# Side-chain changes in a minibinder designed against a bacterial response regulator

The target is a bacterial DNA-binding response regulator, and the sequence used may cover only part of the protein. Its binding site combines a helical face of aliphatic and polar side chains with a neighbouring, lysine-rich stretch that is mostly loop.

Target sequence: MSKILIVEDQILIANHIKNILTDSDFNNIEMAHNTDDATKMICIFNPDIILLDINLQGNHNGIVWAKEQVTNSQIIFITGQIEKETMLKAFEVNPVTYLTKPVKKTDLIAAIELANIKNKINYVIVKNGFDEVKVNFDDILFLKSDKNYIDIQLTNKIITIRNTLDNFYKELDADVFCRIHRSYVVNKSKVTQKKTSSILIKNYELPISRNFSFDF

Starting binder, 64 residues in three helices: MTAAERVVAEFRAKVERSPGKVQELWWAERGRLMAGLREIPPEDPDLKQRTFDAYYNIWDEFSQ

Modelled complex:
Amino acid sequence: MSKILIVEDQILIANHIKNILTDSDFNNIEMAHNTDDATKMICIFNPDIILLDINLQGNHNGIVWAKEQVTNSQIIFITGQIEKETMLKAFEVNPVTYLTKPVKKTDLIAAIELANIKNKINYVIVKNGFDEVKVNFDDILFLKSDKNYIDIQLTNKIITIRNTLDNFYKELDADVFCRIHRSYVVNKSKVTQKKTSSILIKNYELPISRNFSFDF
Amino acid sequence: MTAAERVVAEFRAKVERSPGKVQELWWAERGRLMAGLREIPPEDPDLKQRTFDAYYNIWDEFSQ
Repeated sequence: MSKILIVEDQILIANHIKNILTDSDFNNIEMAHNTDDATKMICIFNPDIILLDINLQGNHNGIVWAKEQVTNSQIIFITGQIEKETMLKAFEVNPVTYLTKPVKKTDLIAAIELANIKNKINYVIVKNGFDEVKVNFDDILFLKSDKNYIDIQLTNKIITIRNTLDNFYKELDADVFCRIHRSYVVNKSKVTQKKTSSILIKNYELPISRNFSFDF
Repeated sequence: MTAAERVVAEFRAKVERSPGKVQELWWAERGRLMAGLREIPPEDPDLKQRTFDAYYNIWDEFSQ
């Protein structure tokens, strides 16, 4: 559940935006009504998405605040007016998008969904001996476990790590990977054929056990 | 009916007569709305919020 911070000095507007979000099943929401409280909320709440009024407490203070204080959150600007110079300054923050006031419900929800897509992690970091290695999900064909070791099968090599499949699978994106056997997790996008009790990835045939299934 | 609620009712009527002007009318009537909302006693913050939400929702209803 994405953490959303609303930064808006007008309380009635902030509450209205919150009501739009809760009506759309976004329930992890906090608000701040000035820059000092917003800075504190970044530390305490650690938001994934910030809905940020450009004209917070005066001329374009939202942009300045974002440049100085926001490093790990996706920003959606909300503005009552759009001047070219203001828009160009806002782009320097690299926001997801900007929305005009009054904020249309459908536009707000679409902007949040876009921010969620951009926040999706597509890699895992693993130890290979003494080194930490970043492994993109798209490079992984499948995982094979043997007791406390996992072989991460890539296109041209294998990375072996010390972990259990149960623990390591929790770090993976369930939209990308599927467990088909107590000893096998597959990348769904790499499967080319489903047979009665197995799947094919390139030249590898991997078993599906009775307690598991696979659907394209 | 409070002054703010009358502003909301009048806003709806104006927008129904000229739906293409909803954006212009929303901004034009906002000052009267806020003045009316200030008259609502602080003991009833839910009325203040619901009235503001109704004003905003009319805009959302008539926007494309």

The target's helical face spans I11 to N19, just after Q10, and its lysine-rich stretch runs from K101 to K105. The binder meets them with its second and third helices. All structures and binding outcomes here come from computation, not measurement. Each mutant is compared with the parent sequence, meaning the best design up to that point.

## 1. R to T at position 30 and Q to T at position 49

Binder R30, in helix 2, hydrogen-bonds to target Q10. Binder Q49, in helix 3, lies against target L12 and N15, hydrogen-bonding to N15 and the L12 backbone. The predicted outcome, relative to the parent sequence, is a large loss. No reliable bound arrangement emerges, and both changes are dropped. Threonine may be too short to make these bonds, though the two effects cannot be separated.

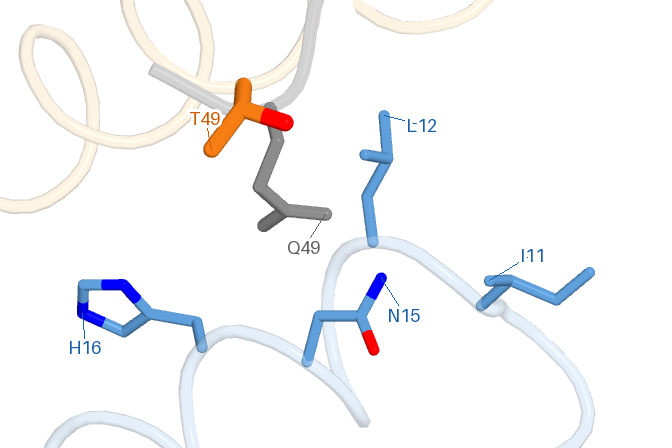
Q to T at position 49 near target I11, L12, N15 and H16, with the old side chain gray, the new one orange and target residues blue. The close-ups each come from a single predicted structure, whose polar contacts are dashed; the description keeps to bonds found in a majority of the models.

## 2. Q to I at position 23 and N to S at position 57

Binder Q23, in helix 2, grazes target K101 and P102, while binder N57, in helix 3, grazes target H16. All told, this mutant is predicted to bind about as well as the parent sequence, which is retained. The isoleucine rests on target P102 and the serine still brushes H16, but binder D60 loses its hydrogen bond to the target K105 backbone. The added packing and lost bond may offset each other.

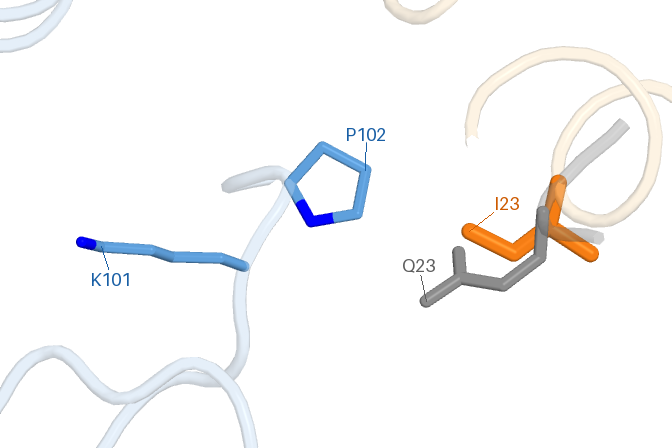
Q to I at position 23, beside target K101 and P102.

## 3. W to N at position 26 and E to G at position 29

In helix 2, binder W26 sits against target P102, while binder E29 makes no lasting contact. Against the parent sequence, modelled binding is stronger, and both changes are carried forward.

The asparagine only skims target P102. Binder W27 also loses its packing on target K101, and binder R30 and Y56 lose their hydrogen bonds to target Q10 and the V103 backbone, respectively. These losses do not explain the gain. Removing a bulky indole may ease the fit, but the glycine could also contribute.

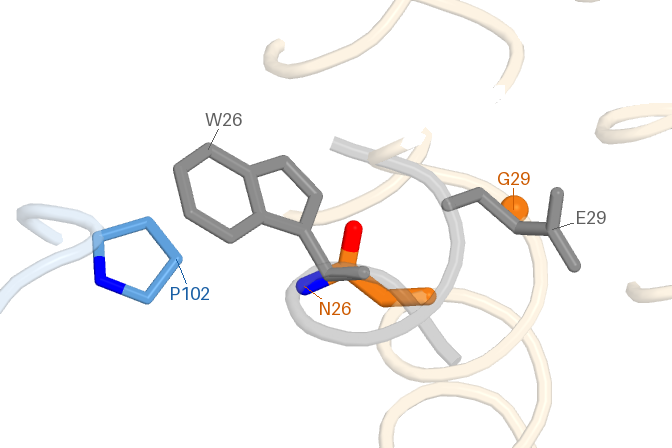
W to N at position 26 and E to G at position 29, with target P102.

## 4. F to W at position 52

Binder F52, in helix 3, nestles against target L12, I13 and H16. The tryptophan mutant is expected to bind far more weakly than the parent sequence. It cannot be placed on the target with confidence and is discarded. This largely nonpolar patch probably accommodates a phenyl ring but not the larger indole.

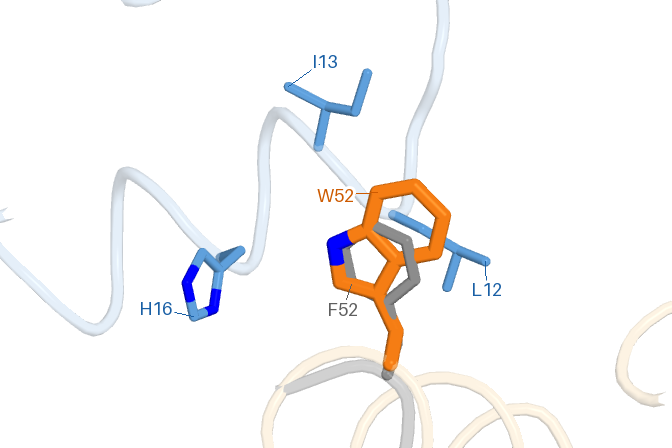
F to W at position 52, among target L12, I13 and H16.

## 5. Q to E at position 23 and D to E at position 46

In the current parent sequence, neither Q23 in helix 2 nor D46 in helix 3 touches the target consistently. In the prediction, the pair appears to boost binding, and both changes are kept. Neither glutamate makes a steady contact, but binder D60 now leans on target K104. Added negative charge at position 23 might suit the target's lysines, although neither change is tested alone.

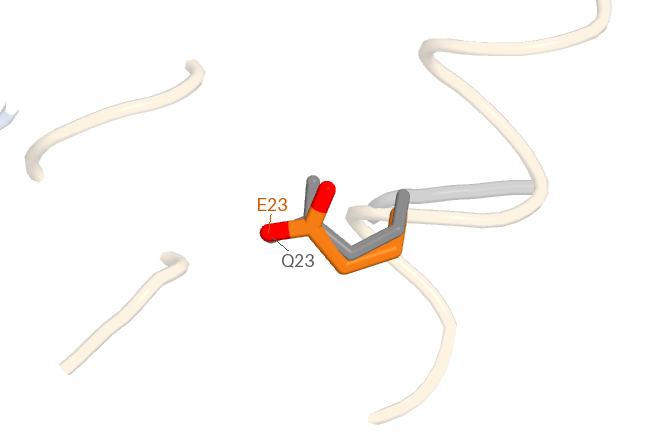
Q to E at position 23, with no target residue near enough to draw.

## 6. D to S at position 53 and W to Y at position 59

In helix 3, binder D53 lies against target H16 and hydrogen-bonds to H16 and N19. Binder W59 covers target P102, V103 and K104. With the parent sequence as the reference, the computed outcome is a heavy loss. The mutant has no dependable binding mode and is set aside. Serine may fail to bridge the two polar partners, and tyrosine may cover less of the loop; either could be responsible.

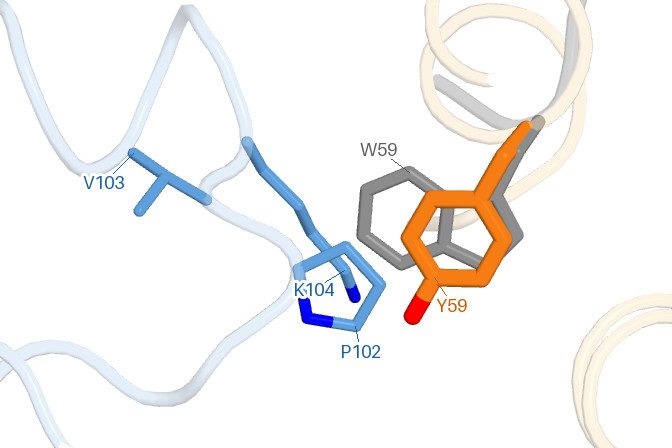
W to Y at position 59, beside target P102, V103 and K104.

## 7. N to L at position 26 and Q to L at position 49

Binder N26 lightly touches target P102, while binder Q49 both packs against and hydrogen-bonds to target L12 and N15. Overall, this mutant is predicted to bind much more weakly. Its placement is uncertain, and the parent sequence stands. The likelier cause is position 49, where leucine cannot replace the hydrogen bonds of an amide, though a role for position 26 is not excluded.

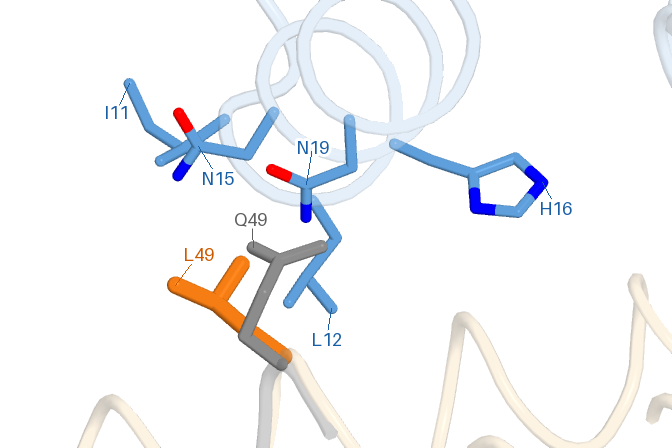
Q to L at position 49, overlaid on the parent's pose, with target I11, L12, N15, H16 and N19.

## 8. Q to M at position 49 and F to N at position 52

Binder Q49 and F52 sit a helical turn apart and share target L12, with the glutamine also reaching target N15 and the ring reaching I13 and H16. Versus the parent sequence, predicted binding is far weaker. No convincing complex forms in the model, and neither change is kept. Methionine lacks the amide and asparagine lacks the broad nonpolar face, so each plausibly mismatches its part of the target helix.

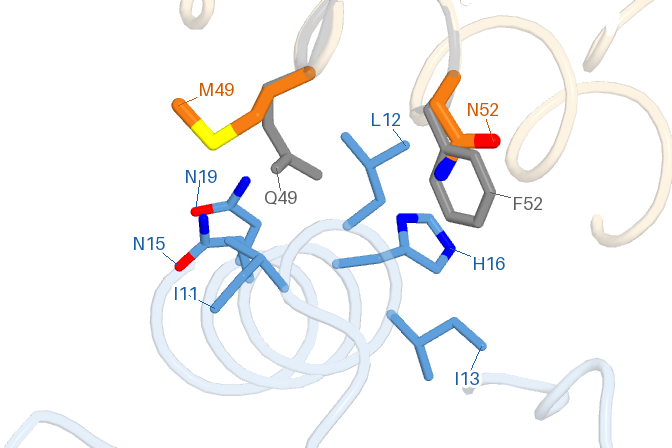
Q to M at position 49 and F to N at position 52, overlaid on the parent's pose, with target L12, I13, N15, H16 and their neighbours.

## 9. D to R at position 60

Binder D60, late in helix 3, contacts target K104 and hydrogen-bonds to the K105 backbone. The arginine mutant is expected to show much weaker binding than the parent sequence. It yields no trustworthy pose and is rejected. Arginine cannot accept a hydrogen bond as aspartate does, and its positive charge is probably repelled by the two lysines.

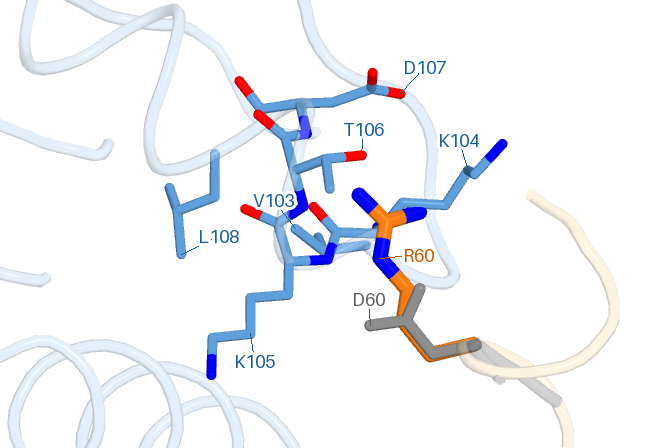
D to R at position 60, overlaid on the parent's pose, with target V103 through L108.

## 10. N to F at position 26

Binder N26 makes only glancing contact with target P102. By the calculation, phenylalanine appears to strengthen binding, and it enters the parent sequence. The new ring settles on target P102, and binder W27 regains its packing there. Aromatic faces often pair well with proline rings, a likely source of the gain. Since mutant 3 improves while losing tryptophan here, ring size may matter too.

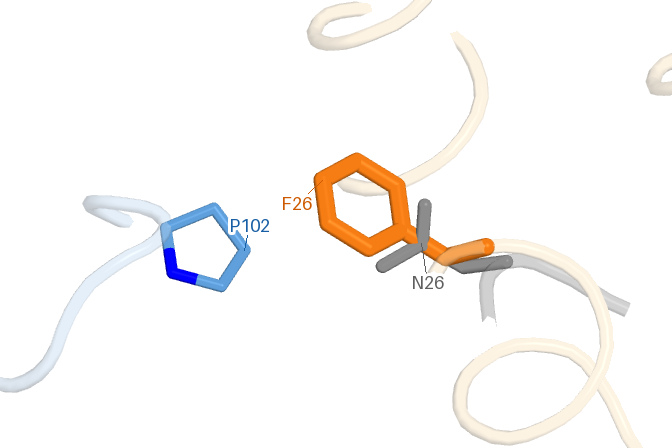
N to F at position 26, beside target P102.

## 11. A to P at position 3 and K to D at position 21

Binder A3, in helix 1, and K21, in a loop, have no persistent target contacts. The predicted result against the parent sequence is a wash, so neither change is adopted. The new residues also stay off the interface. Proline is probably tolerated because it falls at the start of the helix.

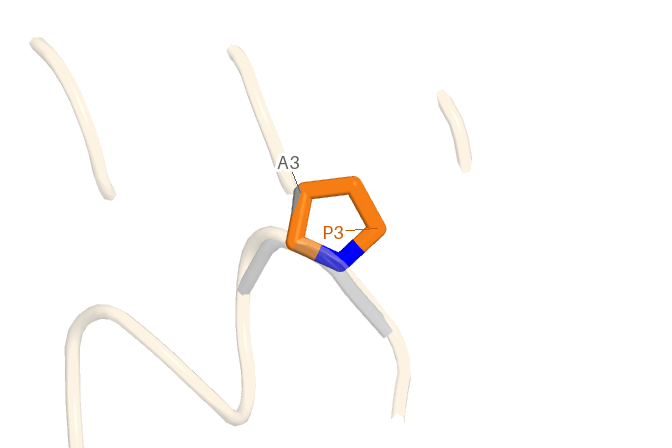
A to P at position 3, with no target residue in drawing range.

## 12. A to E at position 35 and I to L at position 40

Neither binder A35, in helix 2, nor I40, in the following loop, holds a contact with the target. Taken together, the changes leave modelled binding about the same, and the parent sequence is retained. Neither replacement engages the target, which probably accounts for the indifference.

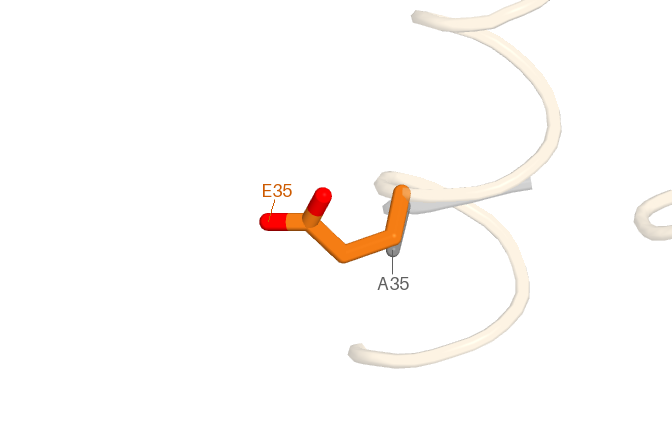
A to E at position 35, with no target residue close enough to show.

## 13. D to H at position 53 and N to Y at position 57

Binder D53 hydrogen-bonds to target H16 and N19, while binder N57 just reaches H16. Compared with the parent sequence, computed binding is far weaker. The model finds no secure docking arrangement, and the changes are dropped. Loss of the carboxylate, shared with mutant 6, is a plausible cause, although the tyrosine could also crowd target H16.

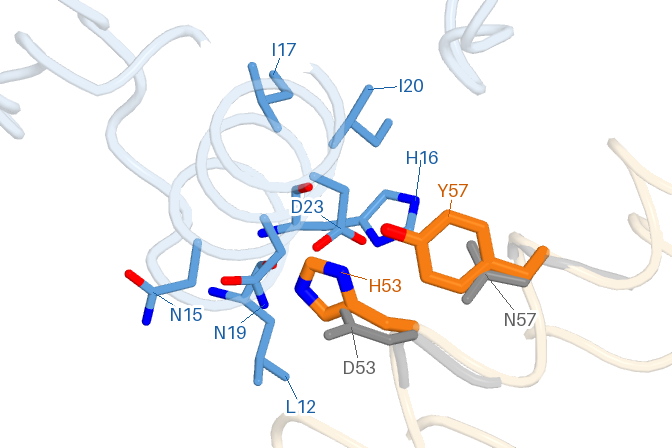
D to H at position 53 and N to Y at position 57, overlaid on the parent's pose, with target residues including H16, N19, I20 and D23.

## 14. A to E at position 9

Binder A9 lies in helix 1 and has no stable target contact. The glutamate mutant is expected to bind on par with the parent sequence and is not carried forward. The new side chain finds no partner either, suggesting that extra negative charge does not help simply by being present.

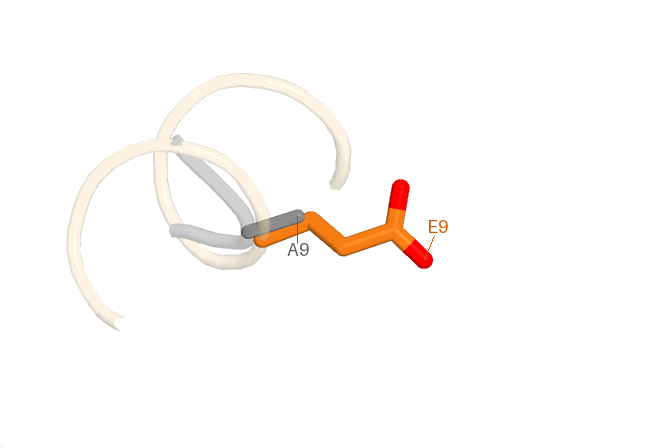
A to E at position 9, with no target residue nearby to draw.

## 15. F to Y at position 26 and F to L at position 52

Binder F26 rests on target P102, and binder F52 on target L12, I13 and H16. In the prediction, the pair appears to compromise binding severely. No bound orientation is well supported, and the parent sequence stays. Given mutant 4, position 52 is the likelier cause, as leucine may not fill the space of a flat ring. The added hydroxyl at position 26 is not tested separately.

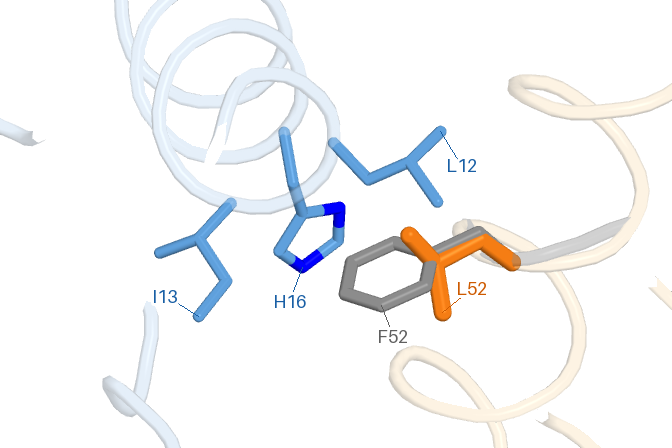
F to L at position 52, among target L12, I13 and H16.

## The resulting design and what the predictions favor

The best design overall is mutant 10: MTAAERVVAEFRAKVERSPGKVEELFWAGRGRLMAGLREIPPEDPELKQRTFDAYYNIWDEFSQ

It differs from the start by Q to E at position 23, W to F at position 26, E to G at position 29 and D to E at position 46. Its predicted binding is far stronger, and its interface is modelled with confidence.

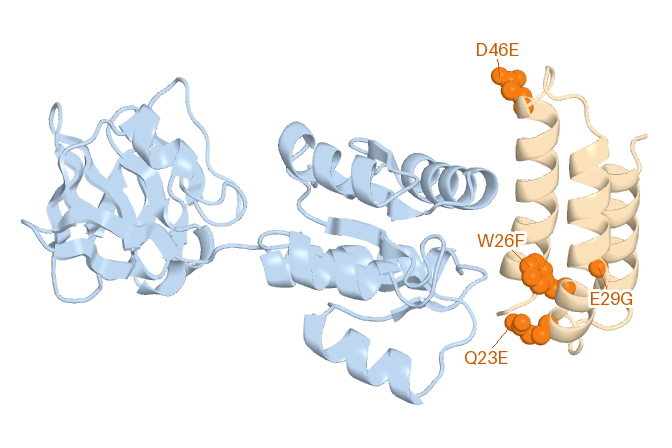
The final complex, with the target pale blue, the binder pale orange and side chains that differ from the start as orange spheres.

The predictions favor a binder whose third helix carries most of the interface. Facing the target helix, they favor glutamine at position 49 for target N15 and the L12 backbone, phenylalanine at 52 for target L12, I13 and H16, and aspartate at 53 for target H16 and N19. Binder K48 adds packing on target L12, and binder Y56 spans target H16 and P102, though neither is varied.

Facing the lysine-rich stretch, they favor tryptophan at position 59 across target P102 to K104, aspartate at 60 beside target K104 and K105, and phenylalanine at 26, which joins binder W27 on target P102. Single changes support the preferences at binder positions 26, 52 and 60, whereas those at 49, 53 and 59 are inferred from paired changes.

The predictions argue against enlarging or removing the ring at position 52, giving up the hydrogen-bonding groups at 49 and 53, or placing a positive charge at 60. Changes away from the interface mostly make little difference to predicted binding.